Shaping a nanobody against a bacterial phosphatase

The surface that the nanobody covers on this bacterial phosphatase, shown here as what may be a single domain, spans helices, strands and nearby loops. It mixes aromatic, aliphatic and charged side chains.

The target sequence is: MIIKRKNVLDADPIPVDKALQLIDLLDEHQIHGLMYVDDAMLYERPTGHVVRTSRWAQTLPPEQRPTFTQVSSLAQAARGVNAVWEVCAYR

The starting nanobody is: QVQLQESGGGLVQAGGSLRLSCAASGSISDIDAMGWYRQAPGKEREFVAGIDFLDITFYADSVKGRFTISRDNAKNTVYLQMNSLKPEDTAVYYCAVHEVVETDDSGDDYEDRIYWGQGTQVTVSS

Predicted complex (target, then binder):
Amino acid sequence: MIIKRKNVLDADPIPVDKALQLIDLLDEHQIHGLMYVDDAMLYERPTGHVVRTSRWAQTLPPEQRPTFTQVSSLAQAARGVNAVWEVCAYR
Amino acid sequence: QVQLQESGGGLVQAGGSLRLSCAASGSISDIDAMGWYRQAPGKEREFVAGIDFLDITFYADSVKGRFTISRDNAKNTVYLQMNSLKPEDTAVYYCAVHEVVETDDSGDDYEDRIYWGQGTQVTVSS
Repeated sequence: MIIKRKNVLDADPIPVDKALQLIDLLDEHQIHGLMYVDDAMLYERPTGHVVRTSRWAQTLPPEQRPTFTQVSSLAQAARGVNAVWEVCAYR
Repeated sequence: QVQLQESGGGLVQAGGSLRLSCAASGSISDIDAMGWYRQAPGKEREFVAGIDFLDITFYADSVKGRFTISRDNAKNTVYLQMNSLKPEDTAVYYCAVHEVVETDDSGDDYEDRIYWGQGTQVTVSS
């Protein structure tokens, strides 16, 4: 598991093709994915740790708060973004 | 019952560094986030830095680039590395642990719980 800082200026983005391969792998094994793109955290299923982290994030000052956005498909979303910074598994 | 033990505070010259530690113990089932807040005399407690269970980090604008939060998953311990300290950073620093608990079996109702440490004094002299 890669530990990733939210300071995108200090990180190299993941190539979209690699991000798509990771997403396909998660789908094959029925593992939930969380994808950090541009300035948002994208997820497909509102369950488990995503719910808990999003509630905690709402306690932060607005300007430091990441946006959590549900999408129907991470693969589709990855094609429409400028940069993919991280792809994580969650339960 | 969660218990928090802070350490690492003290007196330091402006421009110096300190590293705070906070170890969580007790009945810890699901920690969603850990973090640091600070309170200067006569002021309200303010957020400094936080780290969630995915190790995603968050910082107040006043400390961004100077402070680094990290944690050791095996020890339930969070650290705050404070560099380039300024007199304005003088405060009591509090460790906090955030837990979100489902309040029914459907997963649709939640309760937020926050646990606070006793605080550690950081004093930055000019």

All structures and binding effects described here are computed predictions, not measurements. Numbering runs sequentially along each chain rather than by an antibody scheme. Replacements are always in the nanobody, and each variant is compared with the parent sequence, the best design so far.

What happens with Asp52Asn + His98Phe, in the binding loops CDR2 and CDR3? The prediction hardly moves. A charge is removed and a hydrophobic ring introduced, but neither design has a dependable placement on the target, so there are no contacts to interpret. The parent sequence stands.

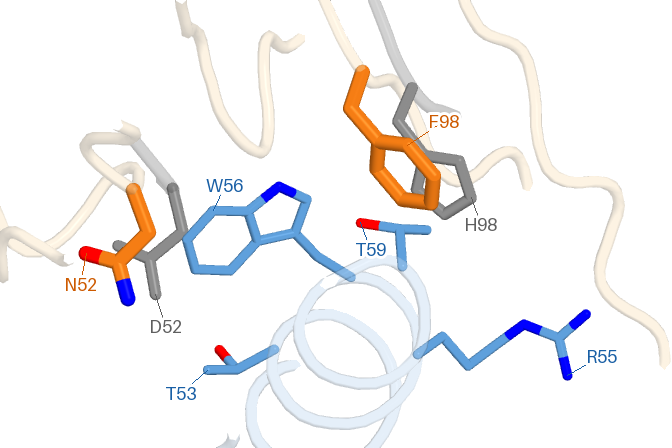
His98Phe and Asp52Asn with target Thr53, Arg55, Trp56 and Thr59, showing old side chains in gray, new ones in orange and target residues in blue. Each close-up shows one of several predicted models, with close polar atoms joined by dashes; the text follows the consensus of the predictions, so the two can differ.

How does His98Val + Tyr110Phe fare? It comes out behind in the prediction and is dropped. Both CDR3 side chains become less polar, but with the binding geometry still uncertain, no contact explains the setback.

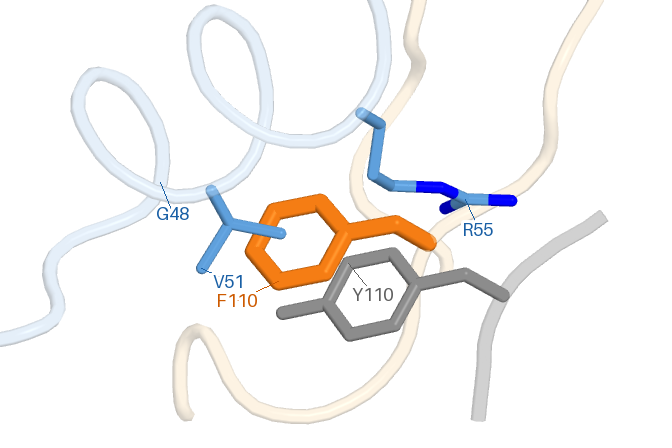
Tyr110Phe with target Gly48, Val51 and Arg55.

What about Leu54Asp + Ile56Phe, an acid and an aromatic ring in CDR2? The pair is expected to make little difference and is not kept. Where the nanobody sits remains unresolved.

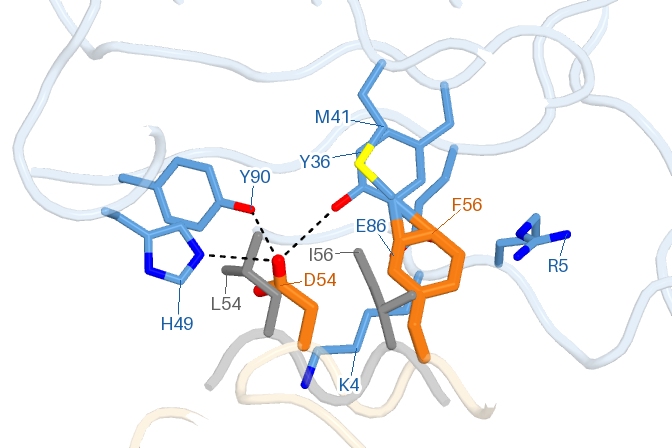
Leu54Asp and Ile56Phe with target Lys4, Tyr36, Met41, His49 and Tyr90.

What does Phe53Ile + Ile114Phe do? The modelled interface improves, and this variant becomes the parent sequence. The nanobody now has a credible placement, with Ile53 in CDR2 against target His49 and Phe114 in CDR3 against target Thr59. Less bulk in one loop or a broader face in the other may let it settle, but the two effects cannot be separated.

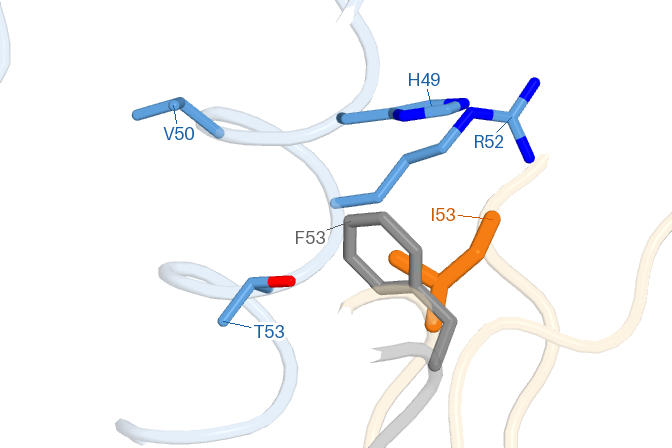
Phe53Ile with target His49, Val50, Arg52 and Thr53.

Where does Ile56Phe + His98Phe lead? This variant comes out ahead in the prediction, and both replacements carry forward. Ile56 touches target Met41, whereas Phe56 also reaches target Ile3, Leu34 and Cys88. Phe98 retains the histidine's contact with target Trp56 and adds target Arg55 and Thr59. The rings plausibly bury more nonpolar surface.

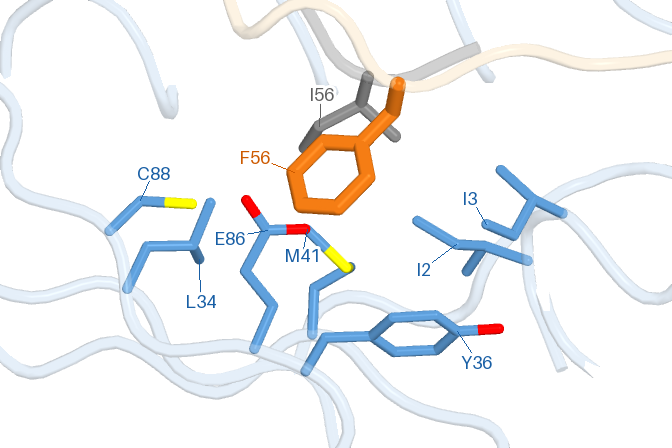
Ile56Phe with target Ile3, Leu34, Met41 and Cys88.

What follows from Asp52Asn + Leu54Asp in CDR2? The modelled interface improves greatly, giving a new parent sequence. Asp52 rests against target Thr53 and Trp56; Asn52 keeps the tryptophan contact and hydrogen-bonds to target Tyr36. Leu54 lies against target His49 and Tyr90, while Asp54 hydrogen-bonds to both and to target Tyr36. These bonds apparently outweigh repulsion from nearby target Glu86.

The nanobody also shifts. Its Ile53 leaves target His49 and makes a backbone hydrogen bond to target Lys4, while its Asp55 gains a salt bridge to that lysine and a backbone hydrogen bond to target Lys6. Phe56 leaves target Leu34 and Cys88. Notice that Asn52, Asp54, Phe56 and Phe98, paired differently, bring no predicted gain to the starting design: their value depends on context.

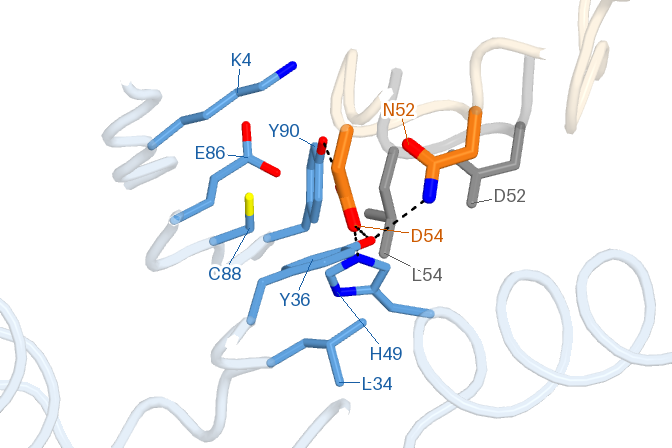
Leu54Asp and Asp52Asn with target Lys4, Tyr36, His49, Glu86 and Tyr90.

How does CDR2 respond to Gly50Asp + Ile53Leu? The pair is expected to hurt badly and is discarded. Gly50 grazes target Trp56, and the Ile53 backbone bonds to target Lys4 and Tyr90, but the variant cannot be placed reliably. Perhaps there is no room for a charged side chain where the glycine sits, though the leucine could contribute.

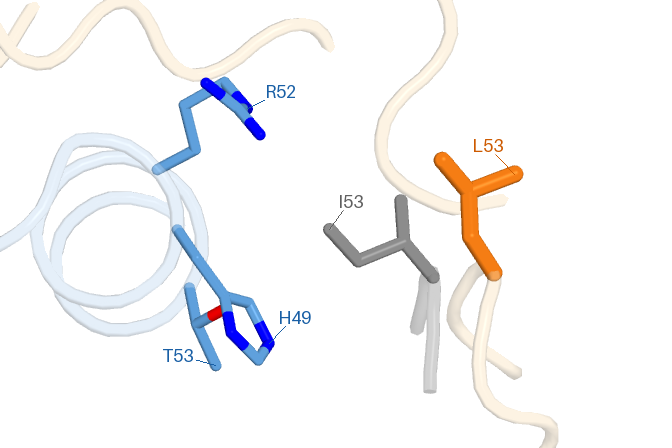
Ile53Leu, laid onto the earlier design's pose, with target His49, Arg52 and Thr53.

What is the effect of Ile51Val + Asp112Ser? The variant falls far behind in the prediction. Either residue at CDR2 position 51 only brushes target Trp56. In CDR3, however, Asp112 forms a salt bridge with target Arg55 that neutral serine cannot replace. That is the likelier cause, although the nanobody also loses its Ile53 and Asp55 bonds to target Lys4.

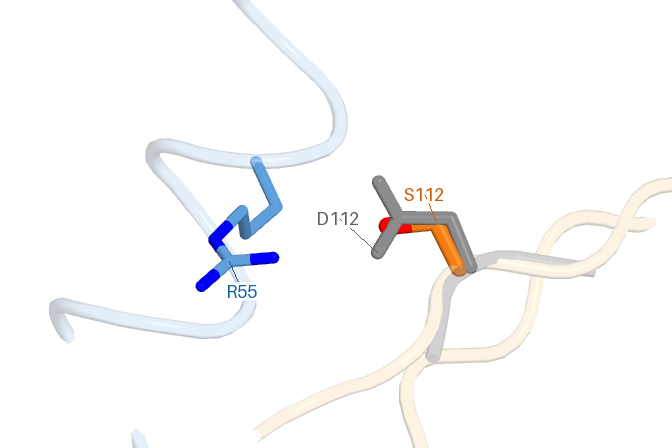
Asp112Ser with target Arg55.

And Phe56Asn + Phe114Asp, which trades rings for small polar groups? The modelled interface deteriorates sharply. Phe56 lies against target Tyr36, Met41 and Trp85, of which Asn56 retains only the tyrosine. Phe114 meets target Thr59, while Asp114 finds no lasting partner. Phe58 in CDR2 also loses target Met41, so reduced hydrophobic packing is a reasonable explanation.

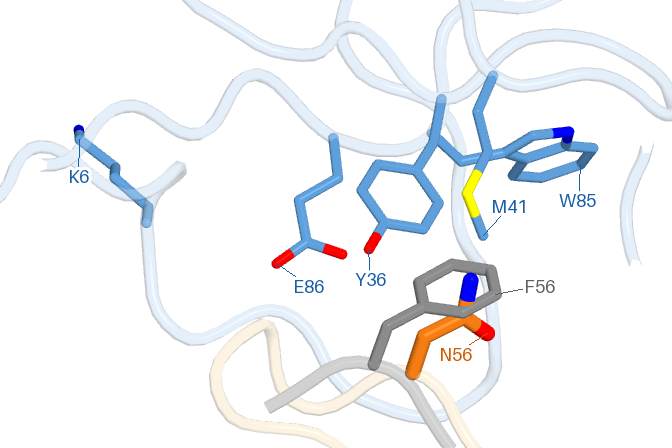
Phe56Asn with target Tyr36, Met41 and Trp85.

What comes of Phe56Lys + Phe98Pro? This pair is expected to hurt severely. It removes the ring beside target Met41 and Trp85 and the ring on the target helix around Trp56, and no trustworthy placement remains. Lysine may be unwelcome on a nonpolar patch, and proline may distort CDR3.

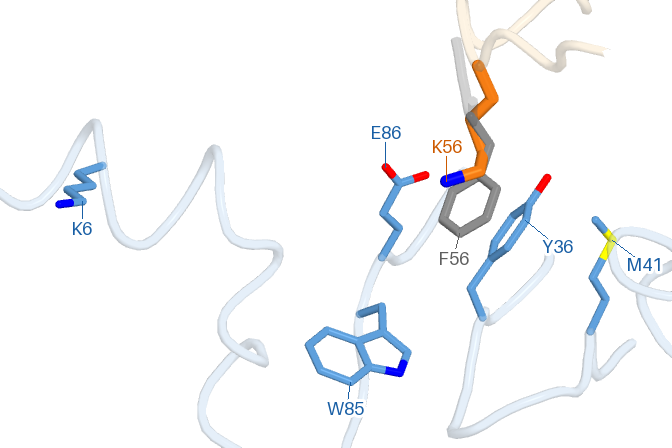
Phe56Lys with target Lys6, Tyr36, Met41, Trp85 and Glu86.

How does Ile53Phe + Asp54Phe compare? It comes out behind in the prediction. Phe53 leans on target His49 instead of making backbone bonds. Phe54 exchanges the aspartate's hydrogen bonds for packing against target Leu34, His49, Thr53, Cys88 and Tyr90. Nanobody Asp30 gains a salt bridge to target Arg52, but nanobody Asn52 and Asp55 lose their polar links. The added packing seems not to repay those losses.

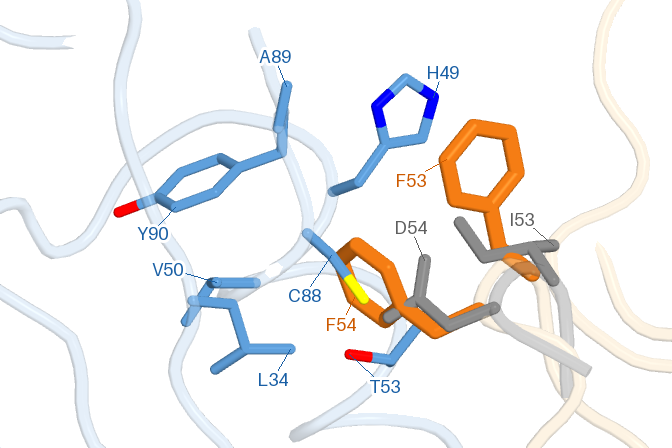
Asp54Phe and Ile53Phe with target Leu34, His49, Cys88 and Tyr90.

What if the pairing is Ala33Gly + Asp54Phe? The modelled interface deteriorates greatly. Phe54 again replaces hydrogen bonds with packing, and neighbouring bonds to target Tyr36, Lys4 and Lys6 disappear. In CDR1, Ala33 sits against target Trp56, which glycine scarcely reaches, suggesting that even a methyl group matters there.

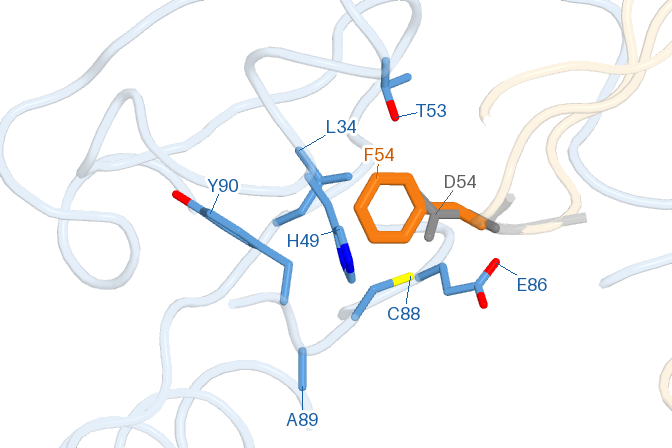
Asp54Phe with target Leu34, His49, Thr53, Cys88 and Tyr90.

What does Ile53Pro + Phe58Asp bring to CDR2? In the prediction it lands far behind, with no well-defined placement. Proline lacks an amide hydrogen and constrains the backbone through which Ile53 bonds to target Lys4 and Tyr90. Aspartate puts a charge where Phe58 nestles among target Met41, Trp56, Leu60 and Pro66. Either could be responsible.

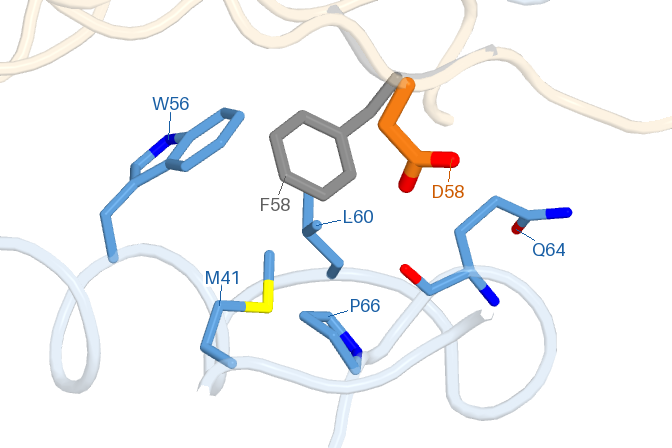
Phe58Asp, laid onto the earlier design's pose, with target Met41, Trp56, Leu60 and Pro66.

Where does Asp54Asn + Phe98His stand? It is expected to hurt a great deal, and the binding geometry becomes uncertain. Asparagine turns an acceptor into a donor, which may upset the bonds to target Tyr36, His49 and Tyr90. Histidine offers the target helix a smaller, more polar ring, so the loss cannot be assigned to position 54 alone.

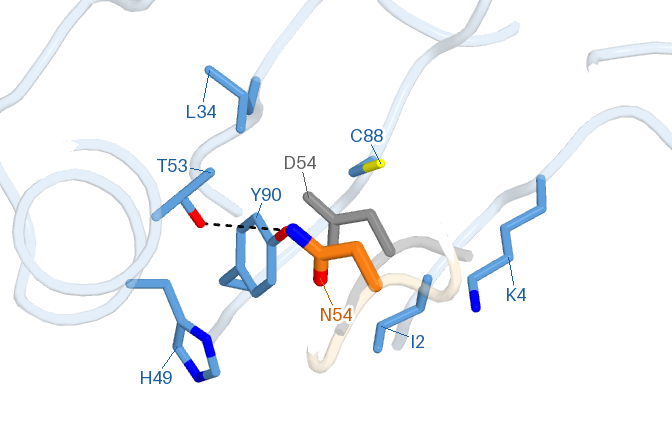
Asp54Asn with target Lys4, Leu34, His49, Cys88 and Tyr90.

What about the larger side chains of Ile53Tyr + Phe98Trp? The variant comes out about level in the prediction and is not adopted. Tyr53 keeps the backbone bond to target Lys4 and packs against target Tyr90 instead of bonding to it. Trp98 holds target Trp56 and Thr59 but gives up Arg55, and nanobody Phe114 loses target Thr59. The extra bulk appears tolerated without being useful.

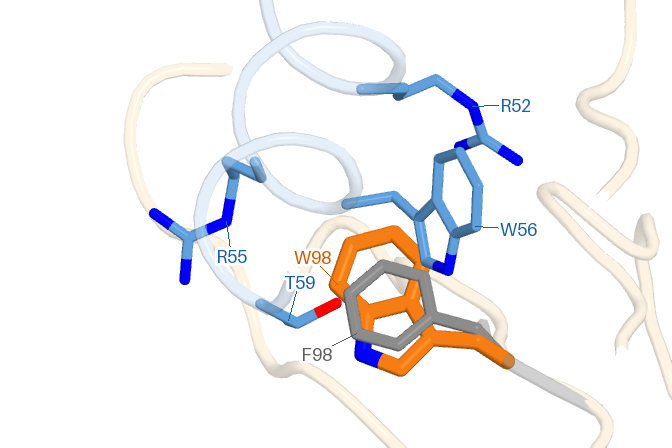
Phe98Trp with target Arg52, Arg55, Trp56 and Thr59.

How does Ile51Leu + Phe56Met turn out? The modelled interface deteriorates, so the parent sequence stays. Position 51 still only skims target Trp56. Met56 touches target Tyr36 and Glu86 but loses the ring's contacts with target Met41 and Trp85, and backbone bonds to target Lys4 and Lys6 also go. A flexible hydrophobic chain seems a poor substitute for a flat ring here.

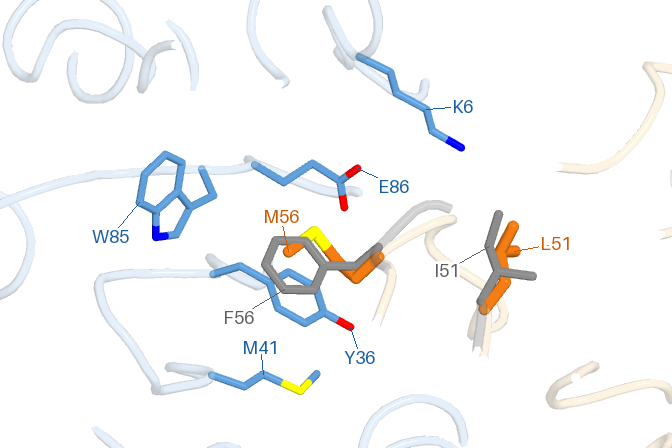
Phe56Met and Ile51Leu with target Tyr36, Met41, Trp85 and Glu86.

The best design overall carries Asp52Asn + Phe53Ile + Leu54Asp + Ile56Phe + His98Phe + Ile114Phe. It comes out far ahead of the start in the prediction, with a confidently modelled interface.

Its sequence is: QVQLQESGGGLVQAGGSLRLSCAASGSISDIDAMGWYRQAPGKEREFVAGINIDDFTFYADSVKGRFTISRDNAKNTVYLQMNSLKPEDTAVYYCAVFEVVETDDSGDDYEDRFYWGQGTQVTVSS

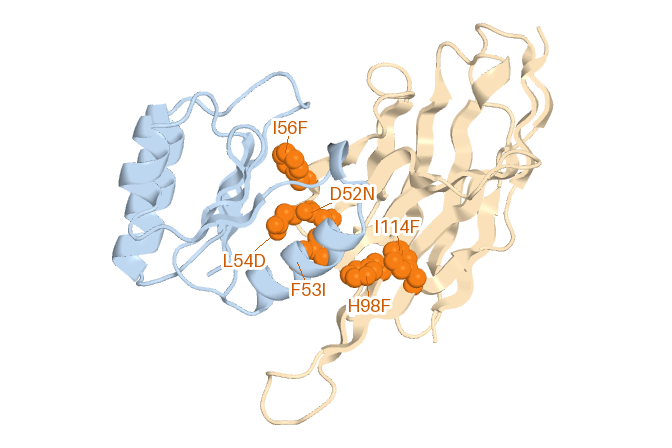
The whole final complex, with the target pale blue, the nanobody pale orange and side chains that differ from the start as orange spheres.

What, then, does this target want from a binder? The predictions favor a polar centre in CDR2: Asn52 and Asp54 bonding to target Tyr36, Asp54 also to target His49 and Tyr90, and Asp55 pairing with target Lys4. Position 53 contributes through its backbone and appears to accept isoleucine or tyrosine.

Around that centre they favor hydrophobic cover, with nanobody Phe56 on target Met41 and Trp85, nanobody Ala33, Phe58 and a large aromatic at 98 around target Trp56, and nanobody Phe114 on target Thr59. Framework Phe47 covers target Leu60 and Pro61, while nanobody Asp32 and Asp112 pair with target Arg52 and Arg55 respectively.

The predictions disfavor polar or flexible replacements for the rings, phenylalanine at 54, proline at 53 or 98, an acid at 50, glycine at 33 and loss of the charge at 112. Because every variant changes two residues, each of these preferences remains an inference.